# Shaping a minibinder for a GOLD domain-containing protein

The target is a GOLD domain-containing protein from Rhabditomorpha.

Target sequence: MNKSIEGHSLTKTATAGKLVWSYTTSGDVDFEIVRRDAGKEMAIWPKITVTSLKLPEYGNKMVTPGEYILKFTNPTNTWFPAKVNCAAEVFNV

Starting binder: QRFRAYTFKGPAPKDDTDKINALIAEFSAEAIRRAEADGLNADHPPRFIEYDDDTDTLRATYLVPV

Modelled complex:
């Protein structure tokens, strides 16, 4: 099974806070969030297969200082890359 | 704009992708059934996903316009 990356959204925070995101997609994507530290990635969110959304999907998670990547990848059973519009920000709480 | 919220939750380990996706599919189908029974438009409602690492619990809230 082959996998391709459809898009990423990179968010950094110097303080602990609430990572808040929203996105829409034109087709099926796998969504996951990783923390990246020194080139190593750790999953901080369950990987979810999302079907095309006309209206946005939302989420949030409390995070520690660091670098976070919202990954949208092609699910193993799809042919065409999806277009993703994503916004993400960390708010101090 | 006013919304009716349909909320569902269930247990799944964060790394159990198949169970996570099965729960989401179950929640989505039930949200659609309830919204249609209420006479509301269930076409791709905004969806809010939460995951609690302490309890390994997935929660989904569907916001259906009224």

Every structure here is predicted, and every verdict on binding is computed from those structures rather than measured.

## The binder's second strand and its flanking loops

The first mutant makes two substitutions in the binder's second strand, R47Y and Y51H. R47 forms a salt bridge with target E57 and a backbone hydrogen bond with target Y58, while Y51 rests against target W45 and P46. The modelled interface deteriorates sharply, leaving no reliable binding pose. Losing the charge pair or shrinking the aromatic ring could each be responsible.

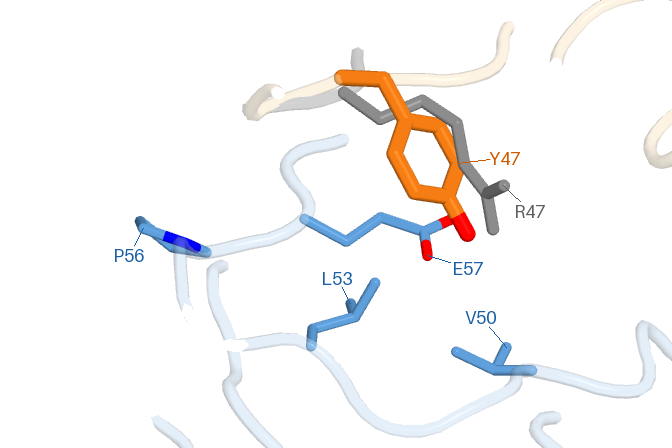
R47Y laid onto the earlier design's pose, with the old side chain in gray, the new one in orange and target V50, L53, P56 and E57 in blue. The close-ups each come from a single predicted structure, whose polar contacts are dashed; the text follows the consensus of the predictions, so the two can differ.

D43Y changes a binder loop residue that lies against target K54 and forms a salt bridge with it. This mutant comes out behind in the prediction. The tyrosine finds no lasting partner, so the likely cost is a charge pair given up with nothing in return.

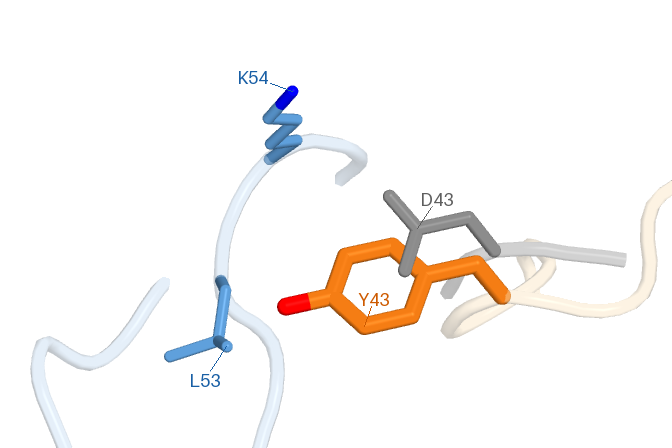
D43Y with target L53 and K54.

In the loop at the strand's other end, D53N replaces an aspartate that pairs with target K61. The mutant is predicted to bind far more weakly, and it cannot be placed on the target with confidence. Asparagine is nearly the same size as aspartate but neutral, which points to the negative charge as the valuable feature.

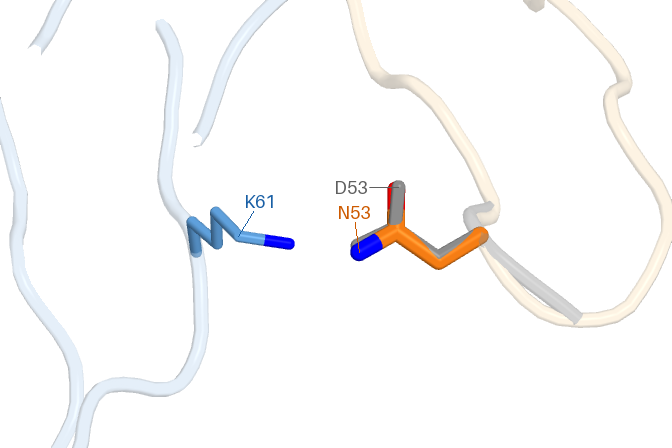
D53N laid onto the earlier design's pose, with target K61.

R47Q and F48Y alter neighbors on the strand. R47 has its salt bridge to target E57 and backbone bond to Y58, and F48 lies along target Y58, G59 and N60. The modelled interaction gets much weaker, with no dependable pose. Glutamine lacks arginine's charge and tyrosine adds a hydroxyl that needs room, but their effects cannot be separated here.

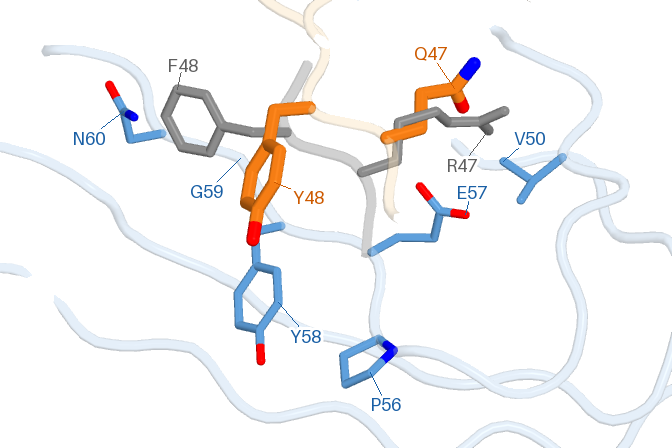
R47Q and F48Y with target V50, P56, E57, Y58, G59 and N60.

P45G swaps a binder proline just before the strand, one with no consistent target contact. The modelled interface improves, and this mutant replaces the starting design as the incumbent. Glycine only grazes target L55, but binder P46 gains a contact with target Y58, while binder I24 loses its contact with target I48. A more flexible backbone may let the start of the strand settle more comfortably.

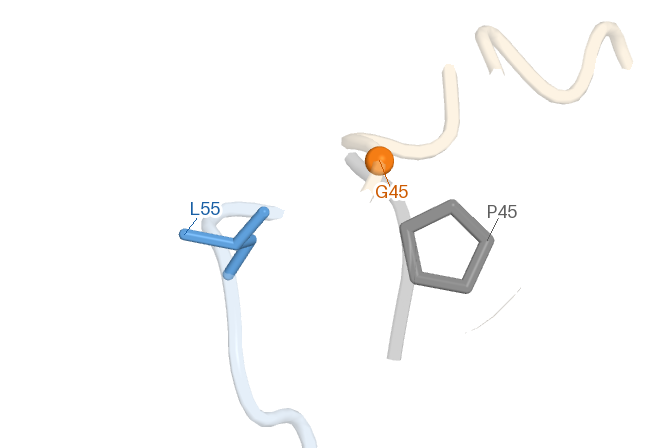
P45G with target L55.

In the same loop, A42P replaces an alanine that has no regular partner on the target. The prediction puts this mutant behind the incumbent. Proline makes no lasting contact either, so contacts do not explain the result, although a stiffer loop is one possibility.

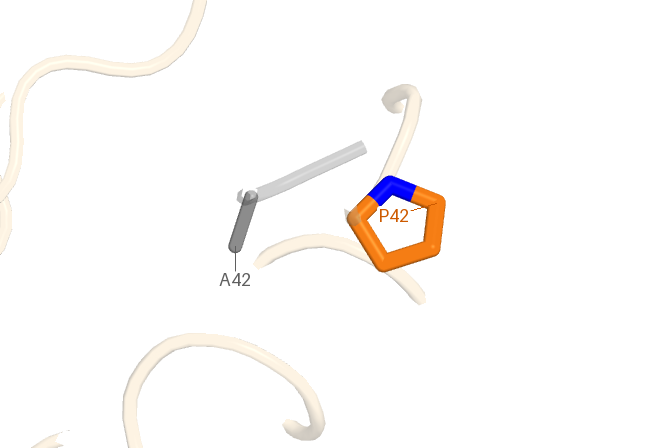
A42P, with no target residue close enough to be drawn.

## Around target W45, P46 and K47

Y51R changes the binder tyrosine that leans on target W45 and P46. Predicted binding is much weaker, and no convincing pose emerges. Tryptophan and proline both offer ring surfaces that suit an aromatic partner, and a flexible, charged arginine is probably a poor stand-in.

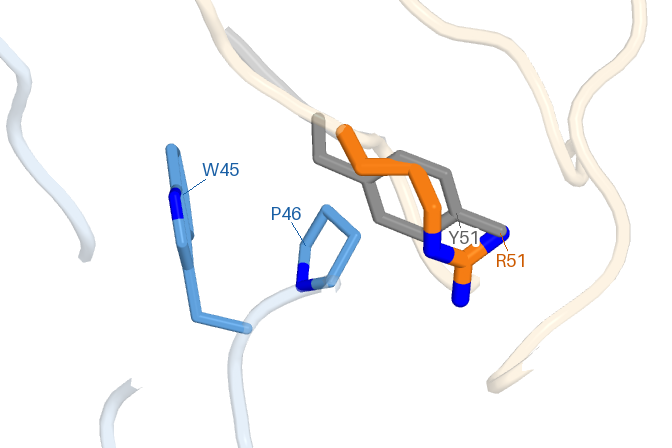
Y51R laid onto the earlier design's pose, with target W45 and P46.

Next door, E50R reverses the charge of a binder residue that only brushes target W45. The mutant comes out far behind in the prediction, with its placement uncertain. So faint a contact does not explain the loss. The reversal might disturb the electrostatics within the binder or between the two proteins.

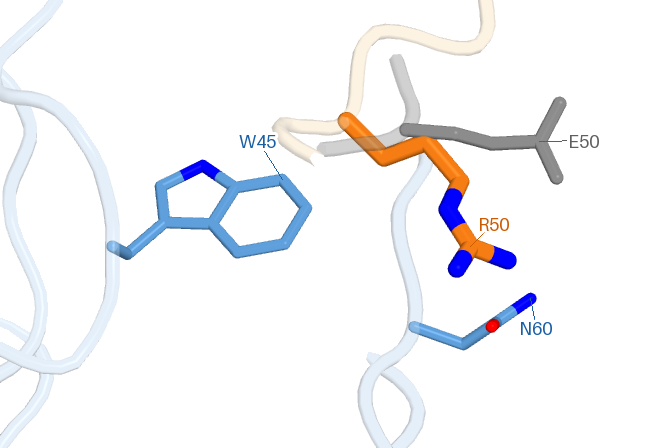
E50R laid onto the earlier design's pose, with target W45 and N60.

T17D sits in the binder's first helix, where threonine makes glancing contact with target K47. The modelled interface deteriorates badly, and the pose is no longer well defined. An acid near a lysine looks attractive on paper, but proximity does not guarantee a salt bridge. The contacts offer no clear explanation, though partly burying a charge could be costly.

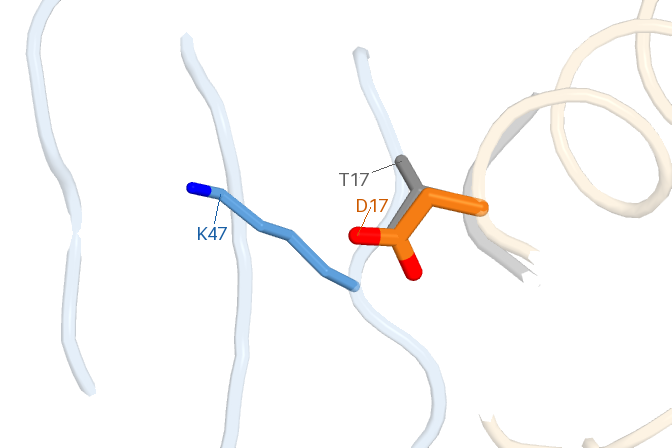
T17D laid onto the earlier design's pose, with target K47.

## Facing target I48, E57 and Y58

I24L and P46A come together. In the incumbent, binder I24 on the first helix has no stable target contact, and binder P46 at the start of the second strand rests on target Y58. The mutant is predicted to bind more tightly, so both substitutions join P45G in the incumbent.

L24 reaches target I48, and A46 keeps the contact with target Y58. Binder R47 also gains packing against target E57, as does binder F48 against target G59. Leucine's shape may fit the hydrophobic spot better, and alanine may relax the strand, but neither can be credited alone.

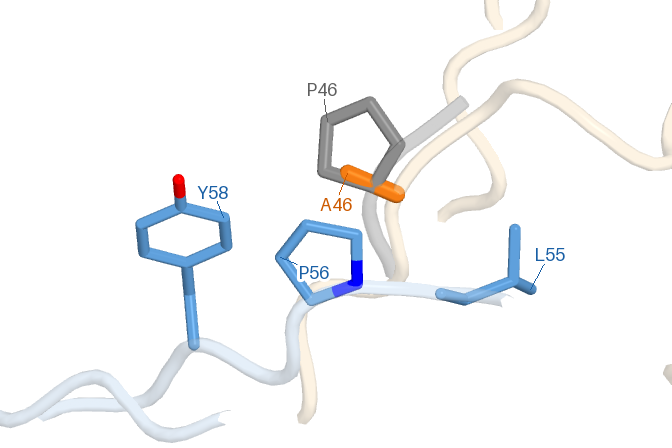
P46A with target L55, P56 and Y58.

R47L replaces the arginine that now lies along target E57, forms a salt bridge with it and makes backbone hydrogen bonds to target P56 and Y58. The modelled interaction gets far weaker, and no trustworthy pose remains. Leucine could in principle make the same backbone bonds, so the long, positive side chain seems to be what matters. That also fits the double mutants containing R47Y and R47Q.

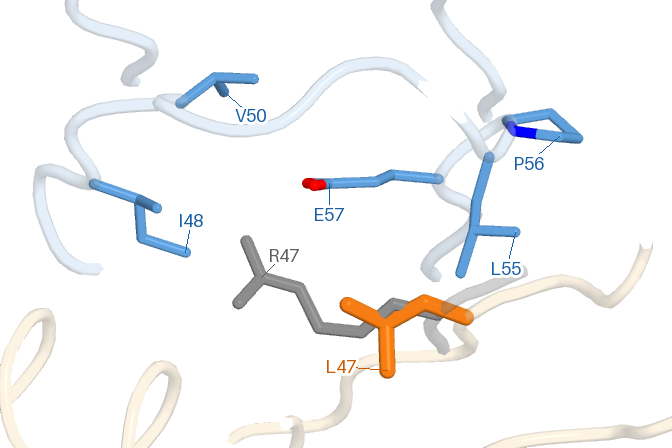
R47L with target I48, V50, L55, P56 and E57.

F48L trims the binder side chain that covers target Y58 and G59. This one comes out ahead in the prediction and is carried forward. Leucine stays against target Y58 but gives up G59, so added contact does not explain the gain. A smaller hydrophobic group may simply sit more easily beside the paired strands.

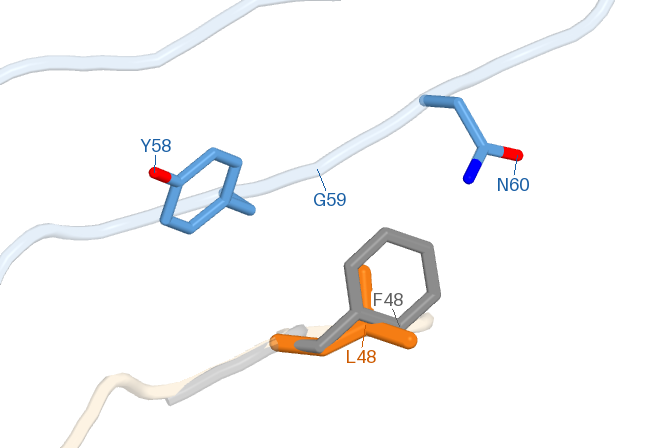
F48L with target Y58, G59 and N60.

## The target's W45 loop and its surroundings

K14M changes a binder loop lysine that lies across target W45 and P46. Predicted binding is essentially unchanged, and the incumbent keeps its lysine. Methionine holds both contacts and adds target A43 and I44. Lysine's long hydrocarbon stem probably already supplies the packing that counts here.

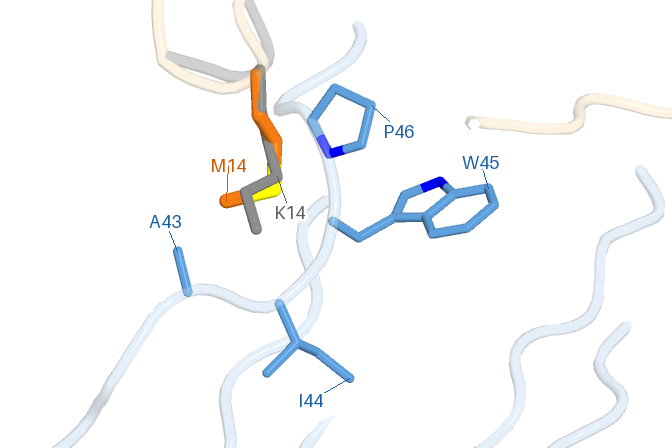
K14M with target A43, I44, W45 and P46.

E50Y puts an aromatic ring in place of the glutamate that skims target W45. The mutant is predicted to bind more weakly. Tyrosine only grazes target W45 and N60, although binder N21 now meets target I48 and binder Y62 meets target L53. These gains leave the decline unexplained. Together with E50R, it suggests that the negative charge is useful in some indirect way.

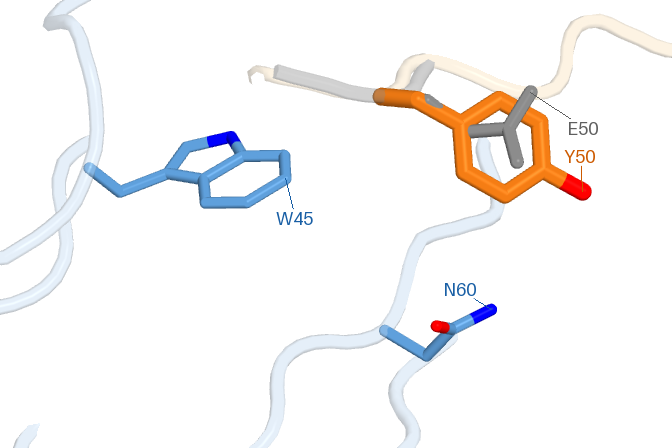
E50Y with target W45 and N60.

D53Y exchanges the salt-bridge partner of target K61 for tyrosine. The modelled interface deteriorates. The new residue hydrogen bonds to the backbone of target I44 and W45 and presses against target I44 and P46. Binder T17 gains a hydrogen bond to the backbone of target K47, and binder I20 reaches target I48, but binder K14 loses its hold on target W45 and P46. The additions apparently cannot repay the lost packing and charge pair.

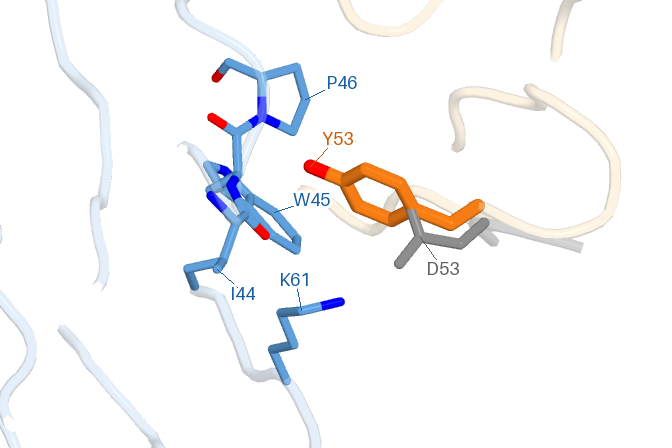
D53Y with target I44, W45, P46 and K61.

Y51F removes just the hydroxyl from the binder ring that sits on target W45 and P46. The modelled interaction gets weaker. Phenylalanine touches the same residues, so the contacts do not reveal why. The hydroxyl may help orient the ring or suit a partly exposed position.

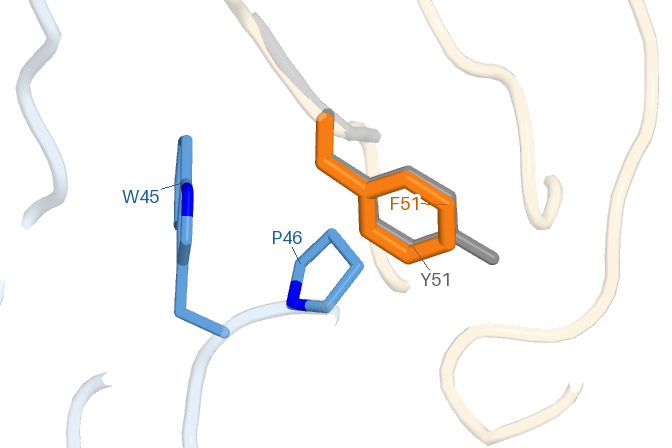
Y51F with target W45 and P46.

## Binder positions near target L55, Y58 and I48

D43L changes a loop aspartate that, in the incumbent, only brushes target L53 and L55. The mutant comes out level in the prediction and is not adopted. Leucine makes just a marginal contact with target L55. Unlike when D43Y was tried, there is no salt bridge to target K54 to lose, which may explain the tolerance.

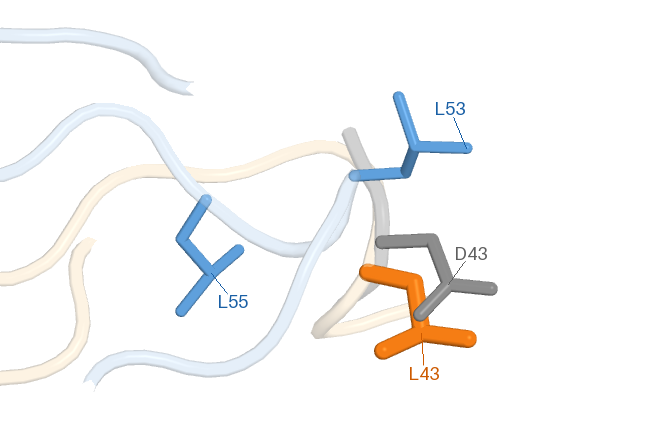
D43L with target L53 and L55.

I49Y enlarges a binder strand residue that nestles against target W45 and shares a backbone hydrogen bond with target Y58. The prediction leaves it far behind. Tyrosine keeps both interactions and adds a backbone bond to target N60, but the binder shifts position.

Binder D15 now pairs with target K61, and binder T17 meets target A43 and I44. Meanwhile binder K14 leaves target W45 and P46, and binder N21 loses its hydrogen bond to the backbone of target T49. The larger ring seems to fit only by pushing the binder into a less favorable arrangement.

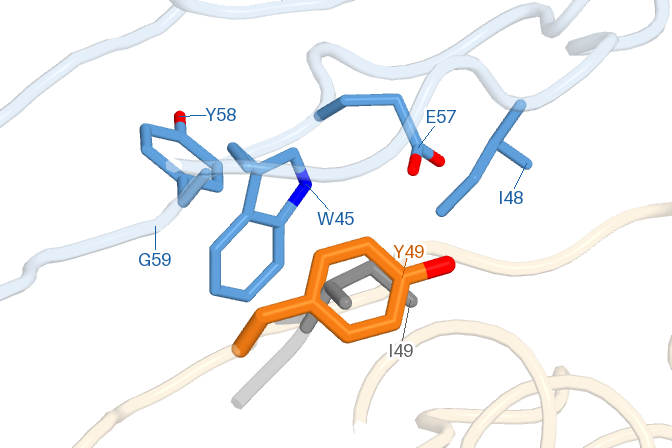
I49Y with target W45, I48, E57, Y58 and G59.

On the first helix, L24F replaces the leucine that touches target I48. This mutant is predicted to bind much more weakly. Phenylalanine still meets target I48, so the contacts alone do not account for the drop. Its rigid, bulkier ring may crowd the interface or the binder's own core.

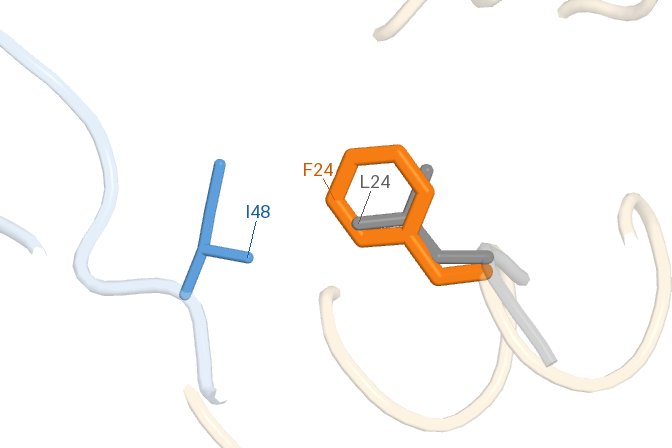
L24F with target I48.

## What this target wants from a binder

The best design carries I24L, P45G, P46A and F48L. It is predicted to bind far more tightly than the starting design, and its interface is modelled with confidence.

Final binder: QRFRAYTFKGPAPKDDTDKINALLAEFSAEAIRRAEADGLNADHGARLIEYDDDTDTLRATYLVPV

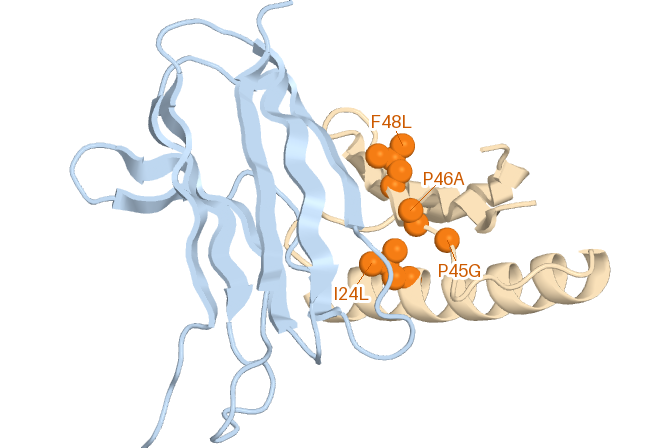
The whole final complex, with the target in pale blue, the binder in pale orange and the side chains that differ from the start as orange spheres.

The predictions favor a binder strand that pairs with the backbone of target P56 and Y58, supported by complementary charges. That means arginine at binder position 47 for target E57, and aspartate at binder position 53 for target K61. Between them, the preferred binder residues are isoleucine at 49, against target W45, and tyrosine at 51, against target W45 and P46. Lysine or methionine at binder position 14 covers the same patch about equally well.

On the helix, the best model has binder I20 against target P46, binder I32 against target L53 and binder N21 hydrogen bonded to target T49, though none of these was varied. Moderately sized hydrophobic side chains do well elsewhere, with leucine preferred over phenylalanine both at binder position 24, facing target I48, and at 48, facing target Y58. The entry to the binder's strand favors glycine at 45 and accommodates alanine at 46, which was tested only alongside I24L.

The predictions argue against removing the charges of binder R47, E50 or D53, placing aspartate at 17 or proline at 42, and fitting aromatic rings into 24 or 49. They favor preserving the charge pairs and the existing fit over simply touching more of the target.